User: The target is an antibiotic biosynthesis monooxygenase from Actinomycetota.

Target sequence: MIVRFWEARVAPGRLDEAVDWVHAHVLEMANQQGALRTELFTADADEATNNPARIVVLMRWAKKSAYLDPVIDTVAIERAHGWDFQSHG

Starting nanobody, numbered sequentially: QVQLQESGGGLVQAGGSLRLSCAASGSTFNIYSMGWYRQAPGKLRELVAAIPNRGITYYADSVKGRFTISRDNAKNTVYLQMNSLKAEDTAVYYCNALTPLGGKFKPYWGQGTQVTVSS

Predicted starting complex, target first:
Amino acid sequence: MIVRFWEARVAPGRLDEAVDWVHAHVLEMANQQGALRTELFTADADEATNNPARIVVLMRWAKKSAYLDPVIDTVAIERAHGWDFQSHG
Amino acid sequence: QVQLQESGGGLVQAGGSLRLSCAASGSTFNIYSMGWYRQAPGKLRELVAAIPNRGITYYADSVKGRFTISRDNAKNTVYLQMNSLKAEDTAVYYCNALTPLGGKFKPYWGQGTQVTVSS
């Protein structure tokens, strides 16, 4: 089983907008591409460490054929990228 | 660039059936992941059923056993057979195509077709 960890850095003050965009364009469209299970997580900005708010989507795949990440077309997301992991249980 | 046109919506009594169609333009329809979404008033648009270019079909739990998605690549068309309709199925239904673009995907949406289920 492959787990894709997709993470987005959120523009200041735009977490609610970013969550809506990610739910629609990442979480649901991963299901449309054949993901077995998807989960969406948020982390608030941490001003003490100067870390922005973040969104993570975890996607579970039997195998990672034909999956594509979305084109980012919202100002609520400053950058995003993903990594694939092998699940060990 | 893809254009999508839904048809087949309408008014139906609870327990009834409708078949939605979505005709797609484009040269590579068979590589698109196709989906049906719906949006009821005051709610977010939600994925109802999907038929990816590779992999298994997807159904939302609320429609499993009642709705069936299928595609006809020769006609560039995706269908949603909706049986045993319930009032909570009332929504605008949208066809969606996920198309490859530069190693990522770009979504395309139809205009929507209204389904109204009277109780």

Model: All structures and binding effects here are a prediction model's informed guesses, not measurements.

User: True or false: the p.Ala50Glu/p.Asn96Leu/p.Phe105Arg design is predicted to bind less tightly than the starting nanobody.

Model: True, far less tightly, with no reliable pose. At the start, binder Ala50 in CDR2 rests against target Gln32, and Asn96 in CDR3 hydrogen-bonds to it. Binder Phe105, also in CDR3, covers target Met29, Gln33 and the Leu68–Pro70 loop. Adding charges and removing a polar partner could each do harm. The start remains the working design.

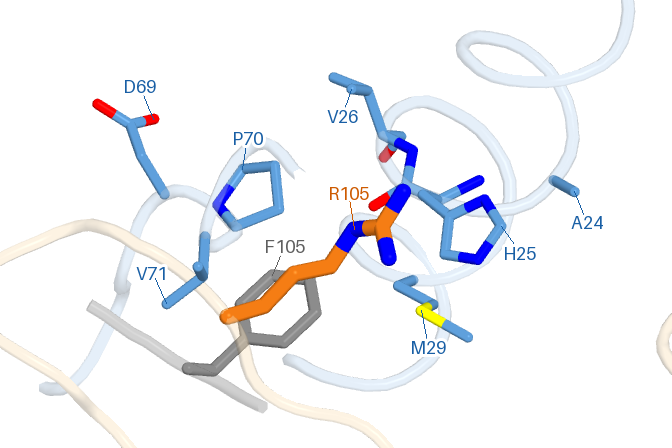
The p.Phe105Arg swap overlaid on the earlier pose near target Met29, Asp69 and Pro70, with the old side chain gray, the new orange and target residues blue. The close-ups each come from a single predicted structure, whose polar contacts are dashed; only those that persist from model to model count as bonds in the text.

User: Classify the predicted effect of p.Gly35Leu/p.Asn96Ala/p.Pro107Tyr on binding as increased, decreased or unchanged.

Model: Sharply decreased, and the binder cannot be placed confidently. Its Gly35 in CDR1 grazes target Gln32, and its Pro107 in CDR3 lies against target Met29. Larger residues may crowd both spots, while alanine cannot make Asn96's hydrogen bond. None of these swaps is kept.

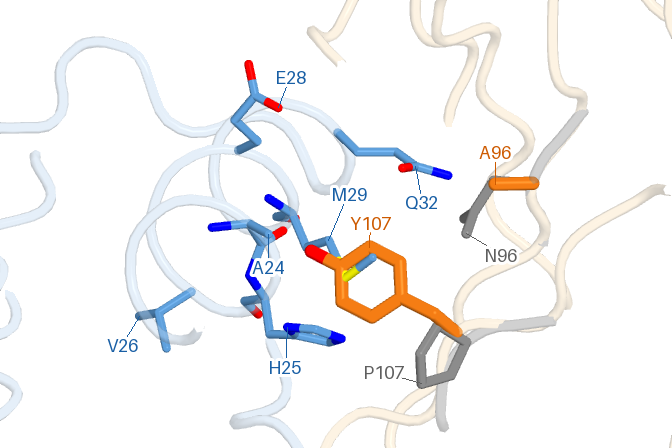
The p.Pro107Tyr/p.Asn96Ala swaps overlaid on the earlier pose near target Glu28, Met29 and Gln32.

User: Is predicted binding enhanced by p.Ala50Phe/p.Gly103Ser/p.Phe105Gly?

Model: No, greatly diminished, without a dependable pose. Binder Gly103 in CDR3 only brushes target Leu68, so the other swaps are likelier culprits: a ring may not fit beside target Gln32, and glycine removes the side chain covering target Met29. The start stands.

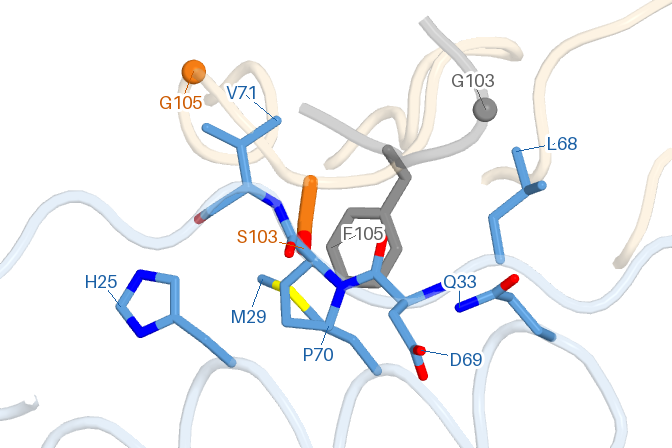
The p.Phe105Gly/p.Gly103Ser swaps overlaid on the earlier pose near target Met29, Gln33 and Leu68.

User: Does p.Lys104Asp help or hurt in the predictions?

Model: It hurts badly, leaving no convincing pose, and is dropped. Binder Lys104 in CDR3 lies along target Asp69, Pro70 and Val71. Aspartate probably lacks the reach for that packing, and it may also repel target Asp69.

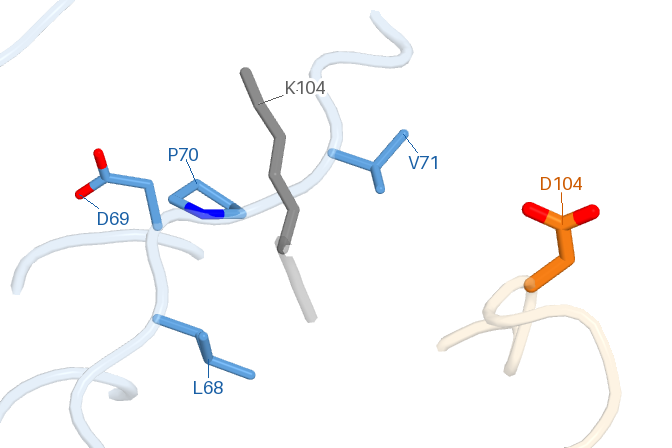
The p.Lys104Asp swap overlaid on the earlier pose near target Asp69, Pro70 and Val71.

User: Comment on whether p.Met34His/p.Gly103Leu/p.Phe105Leu favours or disfavours modelled binding.

Model: It favours binding and becomes the working design. Binder Leu105 gives up phenylalanine's packing against target Asp69 and Pro70, but still covers Met29, Gln33 and Leu68 and keeps the backbone hydrogen bonds with Asp69 and Val71. Binder His34, in CDR1, and Leu103 remain marginal to the interface.

Elsewhere, the binder's framework Leu44 gains contact with target Asp20 and His23. Binder Ser33 trades its backbone hydrogen bond to target Gln32 for another kind, while binder Pro52 and Leu98 leave target Gln33. This suggests a small reseating, though no single swap can take the credit.

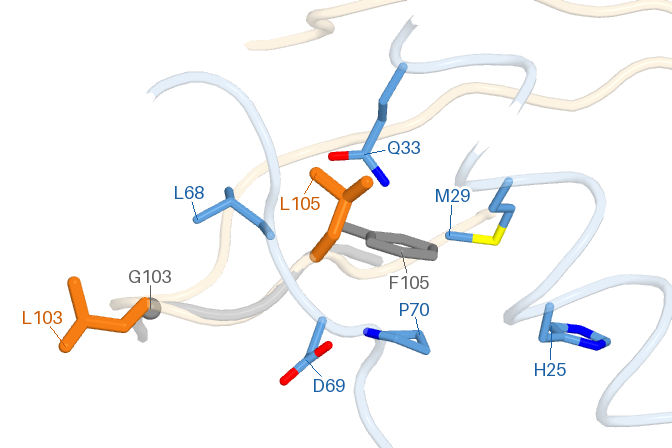
The p.Phe105Leu/p.Gly103Leu swaps near target Met29, Gln33 and Leu68.

User: Can you tell whether the reversal p.His34Met damages the predicted interface?

Model: Yes, binding likely suffers heavily, so His34 stays. Histidine appears to matter in this background, but the contacts do not explain why: either residue only skims target Gln32.

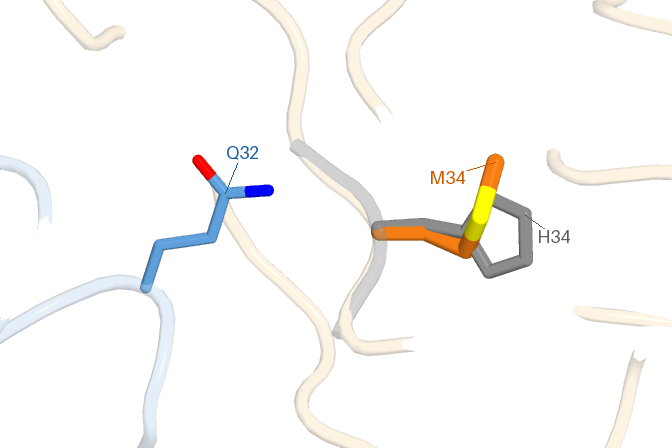
The p.His34Met swap near target Gln32, with the old binder overlaid on the new pose.

User: True or false: the p.Ala50His design is expected to bind less tightly than the working design.

Model: True, much less tightly, and no trustworthy pose emerges. Binder Ala50 meets target Gln32 with just a methyl group. Histidine probably overfills that space, which also fits the losses in designs carrying glutamate or phenylalanine there. Alanine stays.

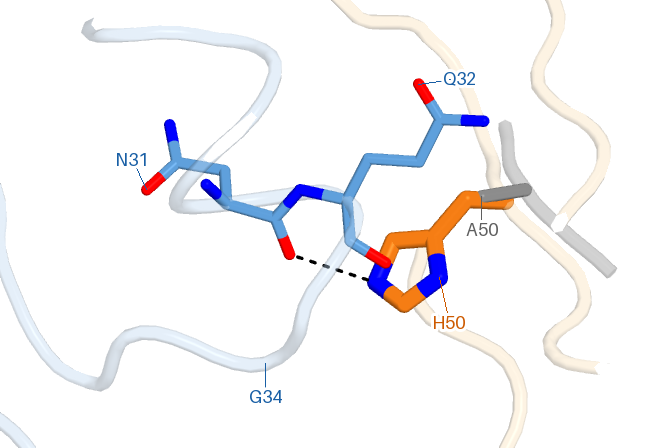
The p.Ala50His swap near target Asn31, Gln32 and Gly34.

User: Classify predicted binding with p.Tyr32Phe as increased, decreased or unchanged.

Model: Increased, making this the working design. Binder Tyr32 in CDR1 hardly reaches target Leu68, whereas phenylalanine packs against it. Without the polar hydroxyl, the ring presumably settles more easily on that nonpolar side chain. The binder's framework Trp109 also regains its starting contact with target Met29.

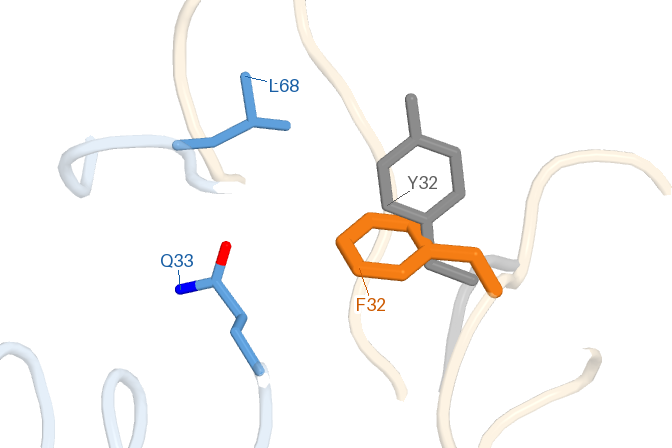
The p.Tyr32Phe swap near target Gln33 and Leu68.

User: Does p.Pro100Leu/p.Lys104Asn/p.Leu105Phe enhance modelled binding?

Model: No, it is severely diminished, with an uncertain pose, and the swaps are discarded. Binder Pro100, at the edge of target Leu68, may help shape CDR3. Asparagine, like aspartate, may be too short to replace binder Lys104 along target Asp69 and Val71. Phe105 is compatible with the starting pose, so it is a less obvious suspect.

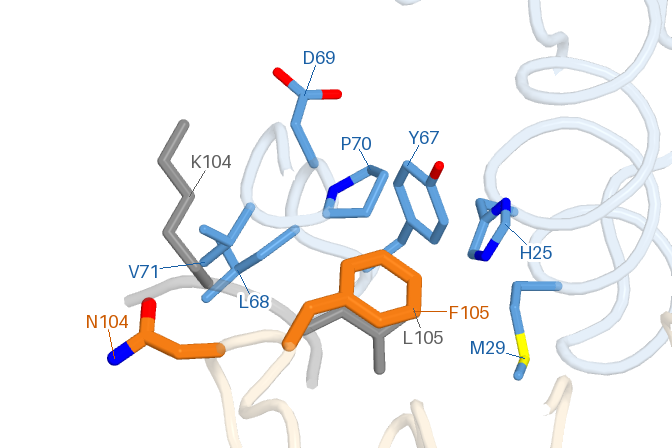
The p.Leu105Phe/p.Lys104Asn swaps near target Met29, Leu68, Asp69 and Val71.

User: With binder Phe32 in place, is p.His34Met predicted to help or hurt?

Model: Neither, so His34 is retained. Both residues again just graze target Gln32, although binder Trp109 adds packing against target His25. The earlier heavy penalty is absent, perhaps because Phe32 steadies the interface. Histidine's value seems to depend on the background.

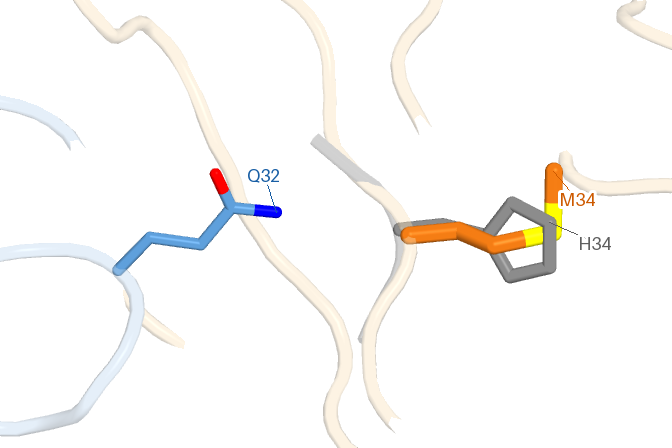
The p.His34Met swap near target Gln32.

User: Comment on whether the predictions favour or disfavour binding with p.Ala50Asn/p.Tyr58Arg/p.Leu105Ser.

Model: They strongly disfavour it and give no firm pose. Binder position 50 grows again beside target Gln32, and the CDR2 ring of Tyr58, which rests on target Asn31, becomes a flexible, charged chain. Small, polar serine is also unlikely to cover target Met29 and Leu68 as binder Leu105 does. Any of these could contribute, and none is kept.

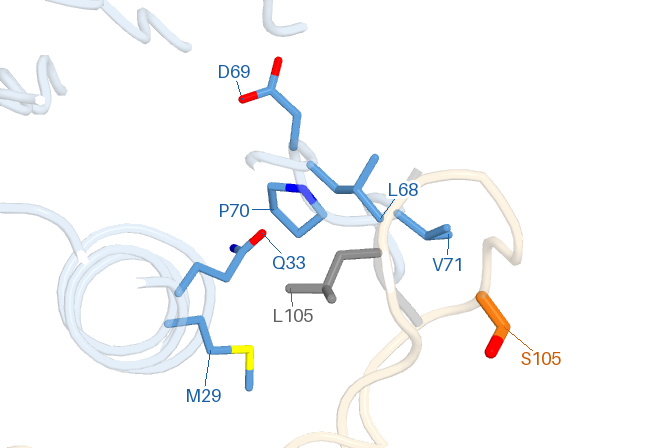
The p.Leu105Ser swap overlaid on the earlier pose near target Met29, Gln33 and Leu68.

User: Does p.Thr99Val/p.Leu105Gly/p.Pro107Asn damage the modelled interface?

Model: Yes, binding likely suffers greatly, and the placement becomes unreliable. Binder Thr99 in CDR3 has no consistent target contact, but Leu105 and Pro107 both press on target Met29. Replacing them plausibly uncovers the methionine and loosens the loop. The working design is unchanged.

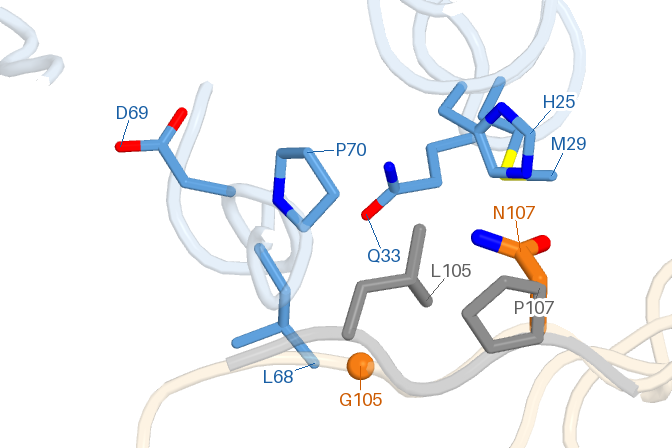
The p.Leu105Gly/p.Pro107Asn swaps overlaid on the earlier pose near target His25, Met29 and Leu68.

User: True or false: the p.Phe29Glu/p.Leu101Tyr/p.Leu103Gly design is predicted to bind less tightly than the working design.

Model: False; it is predicted to bind more tightly and becomes the working design. The contacts offer no explanation. Before and after, binder position 29 in CDR1 has no lasting target contact, while CDR3 positions 101 and 103 only brush target Val71 and Leu68, respectively. An effect on loop shape is possible. Position 103 is now back to its starting glycine.

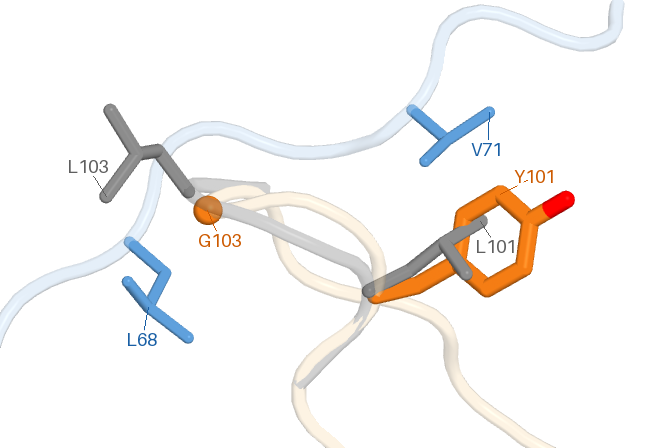
The p.Leu103Gly/p.Leu101Tyr swaps near target Leu68 and Val71.

User: Classify the expected effect of p.Tyr101Asn on binding as increased, decreased or unchanged.

Model: Essentially unchanged, and Tyr101 stays. Both the large ring and the small amide make only glancing contact with target Val71. This suggests that the previous gain does not depend on tyrosine itself.

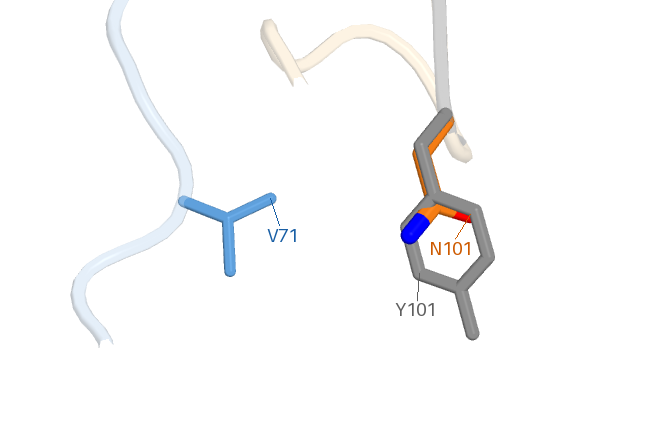
The p.Tyr101Asn swap near target Val71.

User: Is computed binding enhanced by p.Phe32Gly/p.Tyr58Phe/p.Gly103Ala?

Model: No, greatly diminished, so the swaps are dropped. Binder Gly32 loses the packing against target Leu68, while Phe58 still rests on target Asn31 and Ala103 remains peripheral. New contacts from binder Tyr101 to target Val71 and binder Lys104 to target Asp69 do not compensate. Losing the Phe32 ring is the likeliest cause, though it is not isolated.

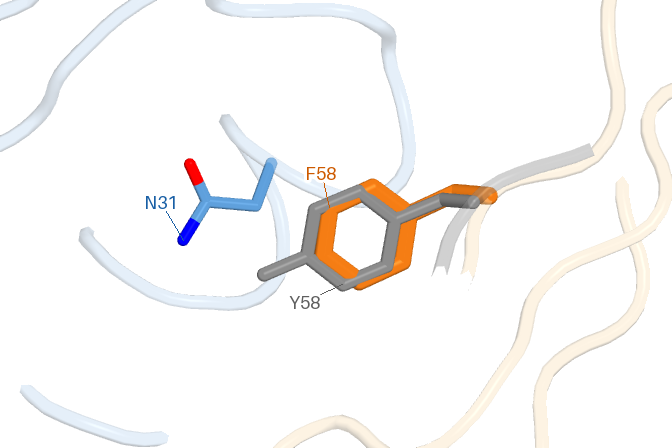
The p.Tyr58Phe swap near target Asn31.

User: Is p.His34Met/p.Leu105Gly/p.Pro107Asp expected to help or hurt?

Model: It hurts substantially, yields no credible pose and is not kept. Binder Met34 is tolerated alongside Phe32 in an earlier design, so suspicion falls on CDR3. Glycine removes binder Leu105's packing, and aspartate would put a charge where binder Pro107 meets the nonpolar target Met29.

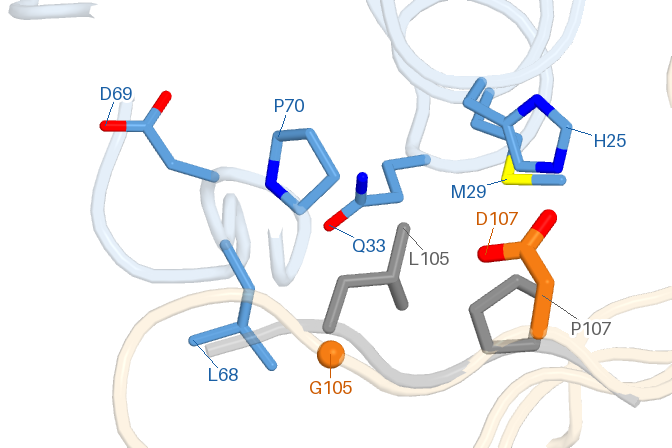
The p.Leu105Gly/p.Pro107Asp swaps overlaid on the earlier pose near target His25, Met29 and Leu68.

User: Which design is best overall?

Model: The working design, which differs from the start by p.Phe29Glu/p.Tyr32Phe/p.Met34His/p.Leu101Tyr/p.Phe105Leu. It is predicted to bind far better, with a confidently modelled interface.

Final sequence: QVQLQESGGGLVQAGGSLRLSCAASGSTENIFSHGWYRQAPGKLRELVAAIPNRGITYYADSVKGRFTISRDNAKNTVYLQMNSLKAEDTAVYYCNALTPYGGKLKPYWGQGTQVTVSS

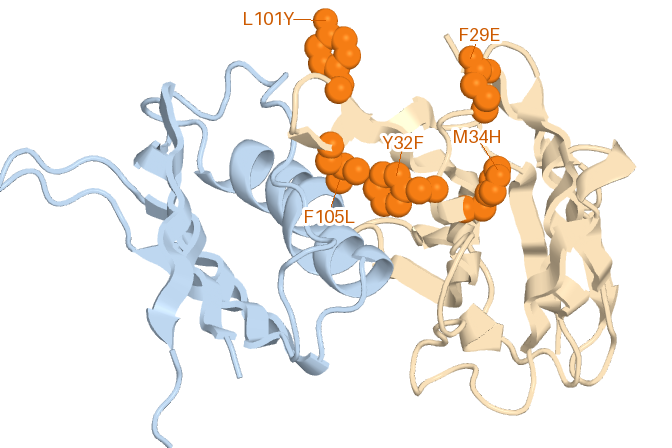
The whole final complex, with the target pale blue, the binder pale orange and side chains that differ from the start as orange spheres.

User: What does this target want from a binder?

Model: The predictions favour nonpolar cover for target Met29 and Leu68. Binder Leu98, Leu105, Pro107 and Trp109 surround the methionine, while Phe32 and Leu105 meet the leucine. Binder Leu105 also forms backbone hydrogen bonds with target Asp69 and Val71, beside the long Lys104 side chain lying on target Pro70 and Val71.

Around target Gln32, they favour hydrogen-bonding partners at binder Ser33, Tyr37 and Asn96, with a small alanine at 50. Binder Tyr58 supplies a ring against target Asn31, and the framework extends the interface, with Leu44, Arg45, Leu47 and Trp109 reaching target Asp20, His23, His25 and Glu28 between them.

The clearest things to avoid in the binder, each from a single swap, are histidine at 50 and aspartate at 104. Combined swaps also argue, less directly, against other enlargements at 50, glycine at 32, tiny or polar residues at 105, and replacing Asn96 or Pro107. Position 101 looks tolerant, while the predicted preference for His34 depends on the rest of the binder.